Our target was a DUF4198 domain-containing protein from Gammaproteobacteria.

Target sequence: MTVKNLAACALALLTVGVSLQAQAHRAWMLPSATVLSGDEAWVTVDGAISNSVFYFEHHPLRLDQLEVRSPSGKSVEAQNQAQGMYRSVFDVELVEDGTYTLEIHNNGVFARYKLDGETKRWRGTFDEIDEIPDGVDDLSMSETDRRIQVFVTKGAPTPGTFKVRGEGLEMQPITHPNDLFAGEAAQFRFLLDGKAAAGLEVTVIRDGIRYRDQVNEQVLKTNEDGVVEILWDEPGMYWLEAESELDSKKLEDASRHVGYSATLEVLPL

Starting nanobody, numbered sequentially: EVQLVESGGGLVQAGGSLRLSCVASGIIFSLAFMAWYRQPPGNERDWVATISRRRSYYADSVKGRFTVSRDNAKNTLYLQMNSLEPEDTATYYCWDNAYPIWGQGTLVTVSS

Folding the sequences together gives this model.
Amino acid sequence: MTVKNLAACALALLTVGVSLQAQAHRAWMLPSATVLSGDEAWVTVDGAISNSVFYFEHHPLRLDQLEVRSPSGKSVEAQNQAQGMYRSVFDVELVEDGTYTLEIHNNGVFARYKLDGETKRWRGTFDEIDEIPDGVDDLSMSETDRRIQVFVTKGAPTPGTFKVRGEGLEMQPITHPNDLFAGEAAQFRFLLDGKAAAGLEVTVIRDGIRYRDQVNEQVLKTNEDGVVEILWDEPGMYWLEAESELDSKKLEDASRHVGYSATLEVLPL
Amino acid sequence: EVQLVESGGGLVQAGGSLRLSCVASGIIFSLAFMAWYRQPPGNERDWVATISRRRSYYADSVKGRFTVSRDNAKNTLYLQMNSLEPEDTATYYCWDNAYPIWGQGTLVTVSS
């Protein structure tokens, strides 16, 4: 399974990237609340893929790689998972006080080739690459690594849930993601494969896109230490995304697309 | 080079007070979300307090007795511990999340 043409990989990247963005633009999880108090605490989470962030339009978010990490760093099982036409849903019981990370981390492979004069698109896992027929024309391949996160807190925000994995794009909060307020700046440190991600473009979009003339996105860049500073003008739910493109280390003559996204709630002062 | 150094621990009688310090170097201290943890002998580390730029938060077991504060000019995080109880005996650690890094710890022993 050797990709022999870097120009074809670049075209497949653009096509695969556009196909991912065009068919499944923005992947997100939206919790029923980000900060809760009291003895009984549950969050319900919607997961979806849509063009308009936080609106159910295109696809449910697959939950097979969902991980919930407790304030003490332990795994928590999500409950009542269901998948509809335009969203997935699950519940999390917040037994421990503190901050939880809800994360979906996916890796995948995309390929484009010609077989019998027809252009074919294939997607799968690394283990499934053998499904691509031998001897196809114009084979180009790329891999993706995407991490989607949301954070919820019962009681006070705590840092024990945050973990560096060393793979793909990751965000390490300098400002706690459940301690965000309109009129205050927040700082987040981005890592790419465990190292500071300098010069990374970070896009931030507030909820309510359908009722505005413009998306009103902020586009920012990380500094030399991988740090971006974000000032929130208004309270609400925000979607944050960062992306980068690398050469694949696993697939010859292929690109690697890395992505990070998070849902963040900014509270009023 | 990022480093956190705790100090101020020691032996104190129940009902007494101690003030712990954590000096940070190599980080952007003024906006950092930082925390105090403690590890009682033979137990896991427990969260004690969190401080952001403008807010502080406390575990129920220490609320009203402990106060976290910061001096941005000195890159120093403080924990004022009052009305100490034998159950407060632990090694106290400060933590910065962004790198992430623990300090070395400072031992507090509260005698009955």

All structures and binding effects here were model predictions, and experiments might show otherwise.

## Candidate 1

We evaluated P to A at position 100, in the binder's CDR3, and the prediction was unfavorable. Proline had packed against target V164, whereas alanine only grazed Q172. Binder R55 also lost its salt bridges to target D179 and E184, so the rigid ring may have helped position the wider interface.

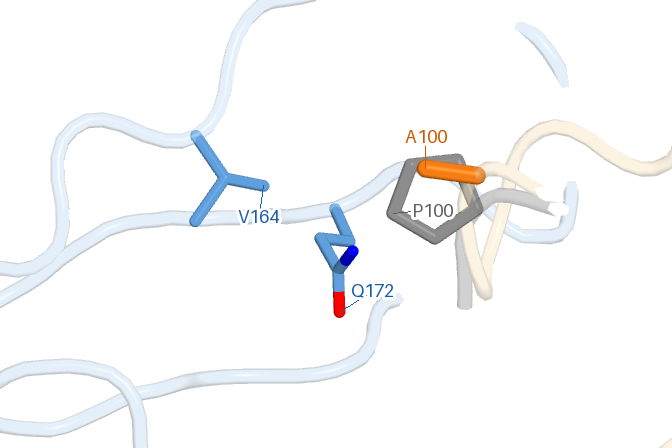
P to A at position 100 near target V164 and Q172, with the old side chain gray, the new orange and the target blue. Each close-up shows one of several predicted models, with close polar atoms joined by dashes; some don't hold up in repeat predictions, and the text doesn't count them.

## Candidate 2

Introduced together, L to S at position 31, F to R at 33, R to N at 55 and Y to F at 57 were a large predicted setback. No reliable binding pose emerged. Binder F33 had lain against target T158, P159 and H176, while R55 and Y57 had bonded to target D179. Removing aromatic packing and polar partners together was probably too much.

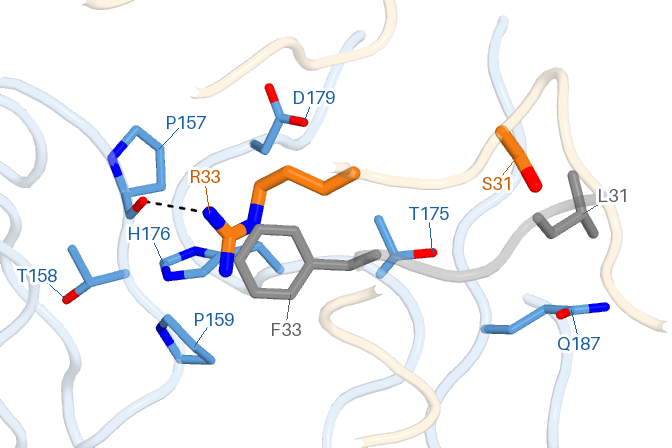
F to R at position 33 and L to S at 31, with target P157–P159, H176 and Q187.

## Candidate 3

The variant with F to Y at position 29, in CDR1, was predicted to bind more strongly than its parent. Phenylalanine had made no lasting contact. Tyrosine packed against target I174 and hydrogen-bonded to R189, suggesting that its hydroxyl helped seat the ring on this partly polar surface. This became the parent sequence.

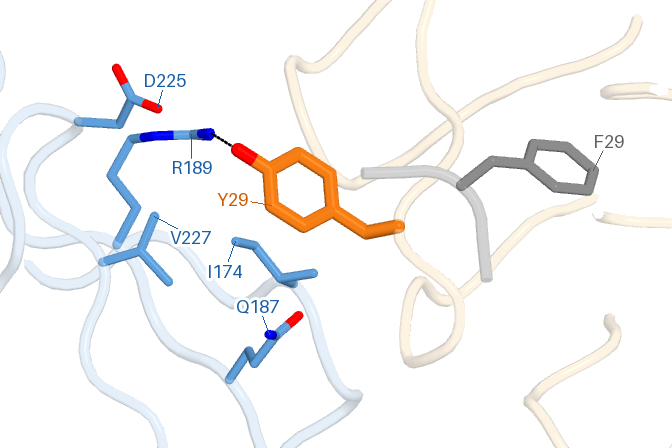
F to Y at position 29, with target I174, Q187, R189, D225 and V227.

## Candidate 4

For F to E at position 33 with R to L at 55, the computed verdict was strongly unfavorable. Glutamate kept the backbone hydrogen bond to target I174 but gave up the packing along P157–P159. Leucine could not replace arginine's salt bridges to target D179 and E184. Either loss could have driven the result.

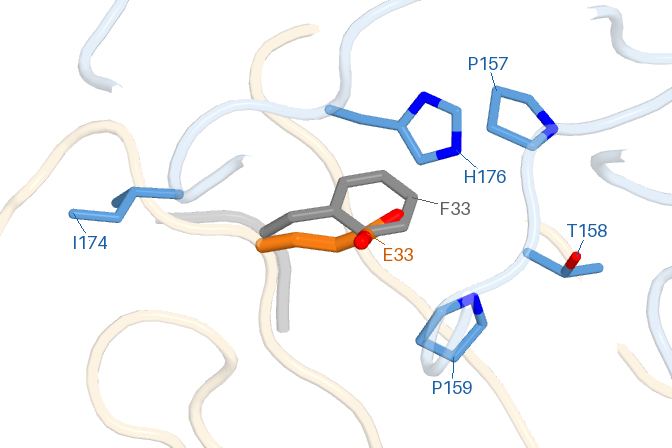
F to E at position 33, with target P157–P159, I174 and H176.

## Candidate 5

Together, I to T at position 28 and L to D at 31 improved predicted binding. Neither new residue held on to the target, and leucine's contacts with target T175 and A185–Q187 disappeared. However, binder Y29 now packed against target Q187 and hydrogen-bonded to D225 instead of R189. Perhaps the more polar loop let the tyrosine settle better. We carried both mutations forward.

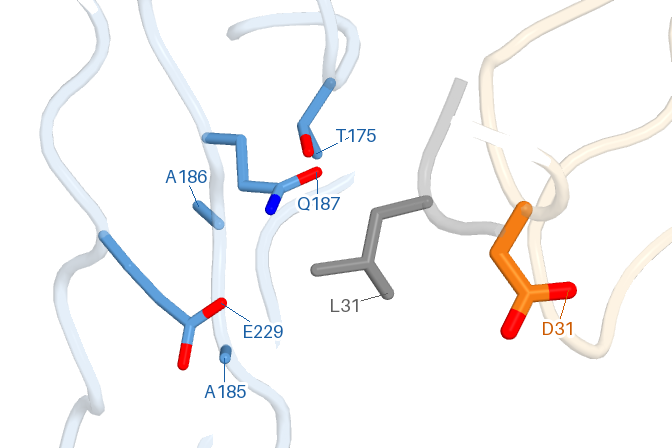
L to D at position 31, with target T175, A185–Q187 and E229.

## Candidate 6

The variant combining F to L at position 33, T to K at 50, R to K at 55 and Y to I at 57 was modelled as a far weaker binder. It found no dependable pose. Gone were the aromatic rings flanking target P157 and the threonine that bonded to its backbone. Keeping a positive charge at binder position 55 did not rescue the combination.

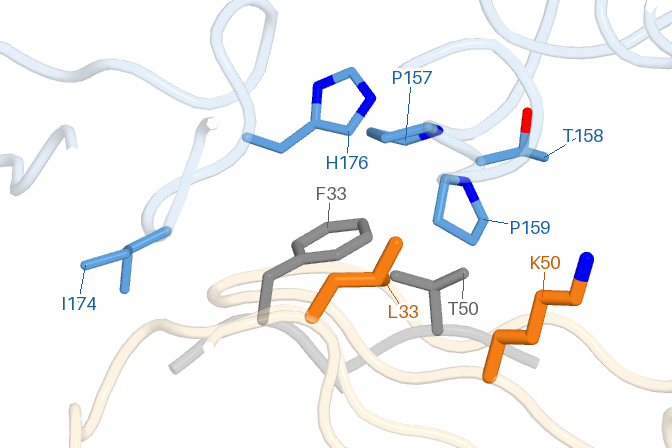
F to L at position 33 and T to K at 50, with target P157–P159, I174 and H176.

## Candidate 7

When we evaluated A to F at position 32, the prediction was sharply unfavorable. Alanine had brushed target I174, and phenylalanine merely brushed T175. Its bulk apparently displaced other binder residues: F33 lost its backbone bond to target I174, T50 its bond to P157, and R55 its salt bridge to D179.

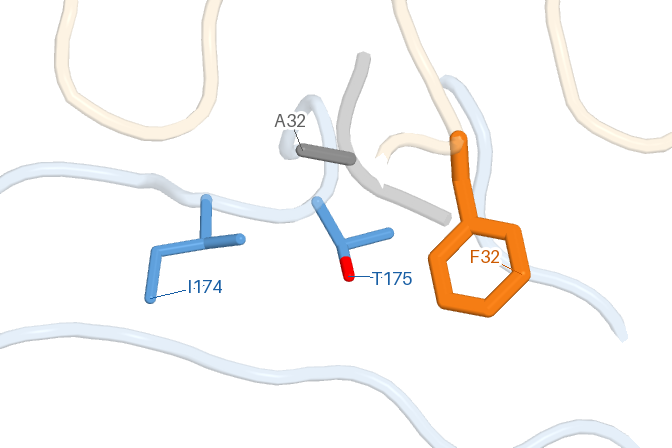
A to F at position 32, with target I174 and T175.

## Candidate 8

In CDR2, S to T at position 56 was a predicted setback. Neither residue engaged the target steadily, so the contacts offered no explanation.

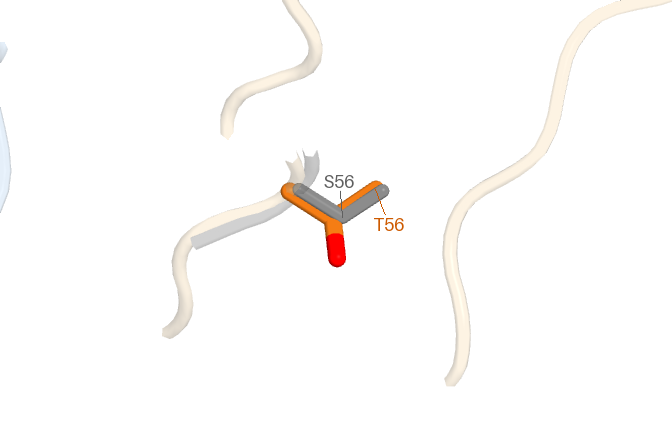
S to T at position 56, with no target residue close enough to draw.

## Candidate 9

The variant with S to P at position 52, N to T at 97, Y to F at 99 and P to Y at 100 was predicted to bind much more weakly. The new Y100 packed against target F162, Q172 and P173. But proline could not donate serine's hydrogen bond to target D179, and binder Y29 and T50 lost their bonds to target D225 and P157. The added packing apparently failed to compensate.

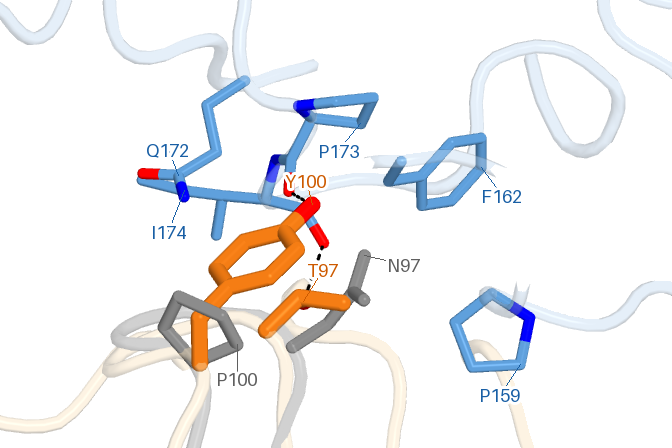
N to T at position 97 and P to Y at 100, with target F162 and Q172–I174.

## Candidate 10

For A to S at position 32, the computed call was unfavorable. Serine skimmed target I174 just as alanine had, while binder Y29 lost its hydrogen bond to target D225. That indirect loss may have been the cost.

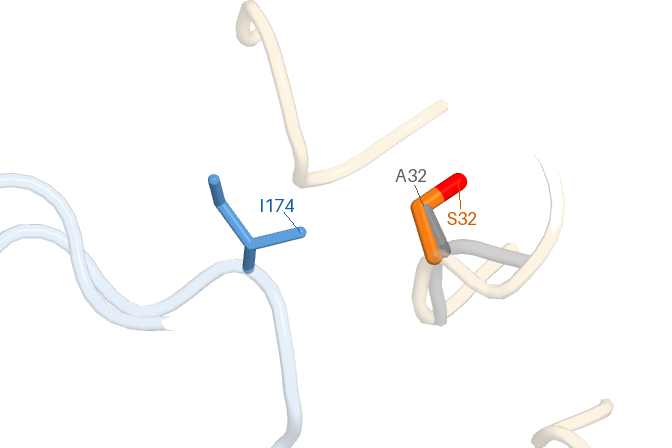
A to S at position 32, beside target I174.

## Candidate 11

Introduced into CDR3, N to L at position 97 set predicted binding back. Leucine packed against target F162, P173 and H176, but could not make asparagine's hydrogen bond to the P173 backbone. Binder T50 also lost its bond to target P157. Extra hydrophobic contact seemed a poor trade here.

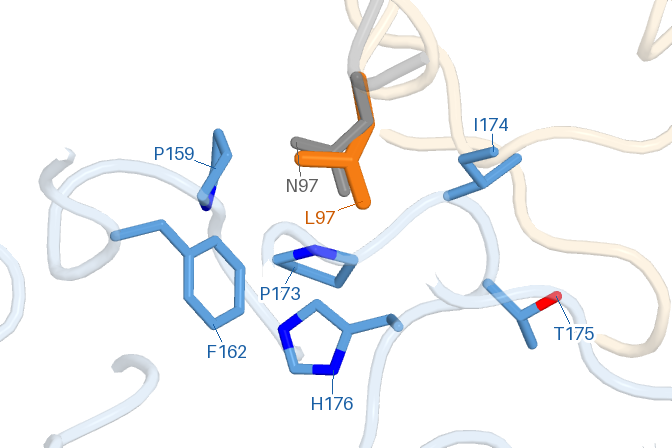
N to L at position 97, with target F162 and P173–H176.

## Candidate 12

The variant with R to L at position 55 and N to D at 97 was far weaker in the prediction. No convincing pose formed. Leucine again removed the charge facing target D179 and E184, while aspartate lacked the amide that could donate a hydrogen bond to target P173. We could not separate their effects.

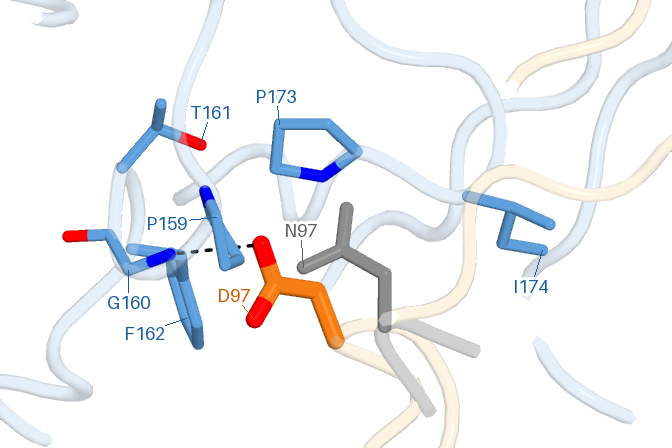
N to D at position 97, with target P159–F162, P173 and I174.

## Candidate 13

We evaluated Y to S at position 29, A to G at 98, Y to N at 99 and P to D at 100, and the prediction was heavily unfavorable. Serine gave up tyrosine's packing against target I174, Q187 and V227, along with its bond to D225. Glycine kept the backbone bond to target R189 but lost the packing on I174. Uncovering that hydrophobic residue from both loops plausibly hurt.

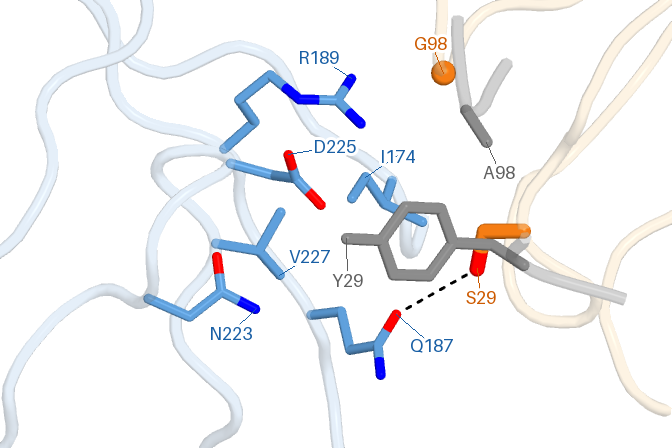
Y to S at position 29 and A to G at 98, with target I174, Q187, R189, D225 and V227.

## Candidate 14

Together, S to P at position 30, A to S at 32, R to A at 53 and P to A at 100 improved predicted binding. These positions touched the target lightly at most. Elsewhere, binder F33 regained packing on target T158, binder N97 packed against target I174, and binder D60 no longer sat close to the like-charged target D97. The benefit was probably indirect, perhaps through loop shape. The mutations at 32 and 100 had each fared worse alone in earlier parents, so context seemed to matter. All four entered the parent sequence.

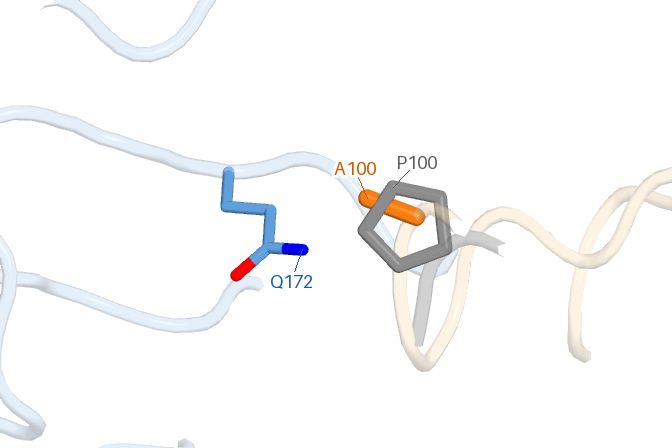
P to A at position 100, beside target Q172.

## Candidate 15

The variant with F to Y at position 33 and R to K at 54 was predicted to bind far more weakly than its parent. Tyrosine added a hydrogen bond to the target P157 backbone and packed against P159 instead of T158. Lysine lost arginine's salt bridge to target E184, and binder N97 lost its packing on target I174. Both mutations looked conservative, and either could have been responsible.

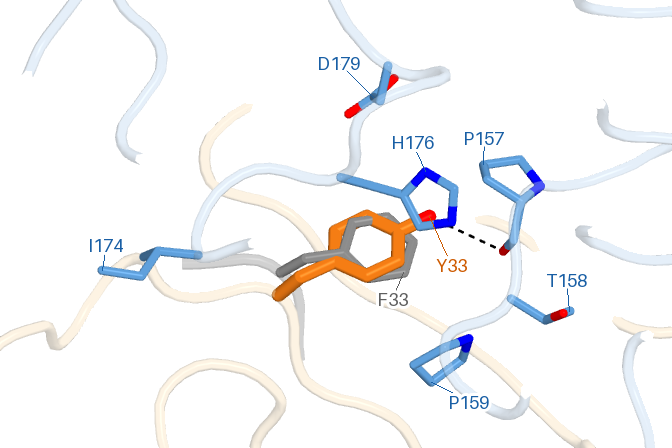
F to Y at position 33, with target P157–P159, I174, H176 and D179.

## What the target wanted

Candidate 14 was best overall, with a confidently modelled interface and far better predicted binding than the start. It carried the mutations from candidates 3, 5 and 14.

Final sequence: EVQLVESGGGLVQAGGSLRLSCVASGITYPDSFMAWYRQPPGNERDWVATISARRSYYADSVKGRFTVSRDNAKNTLYLQMNSLEPEDTATYYCWDNAYAIWGQGTLVTVSS

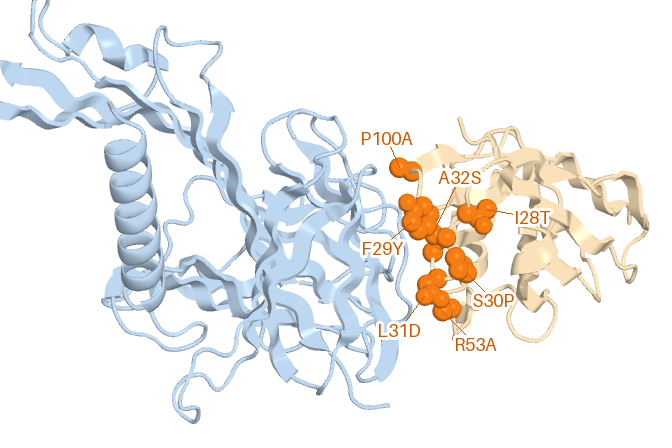
The final complex, with the target pale blue, the binder pale orange and changed side chains as orange spheres.

The predictions favored aromatic and small nonpolar side chains along the target's A156–P159 loop, supplied by binder F33, A35, Y37, W47, Y57 and W95. Around target I174, they favored tyrosine at binder position 29, asparagine at 97 and alanine at 98. Backbone hydrogen bonds tied binder F33 to target I174 and binder A98 to target R189, while binder T50 bonded to the target P157 backbone.

The acidic patch at target D179 and E184 appeared to suit arginines at binder positions 54 and 55, with hydroxyls at 52 and 57. Every candidate that altered these residues or F33 fared far worse, although each carried several mutations.

The predictions argued against bulk at binder position 32, leucine at 97, and trading established hydrogen bonds or salt bridges for extra packing. They favored keeping that core and adjusting the loop residues around it.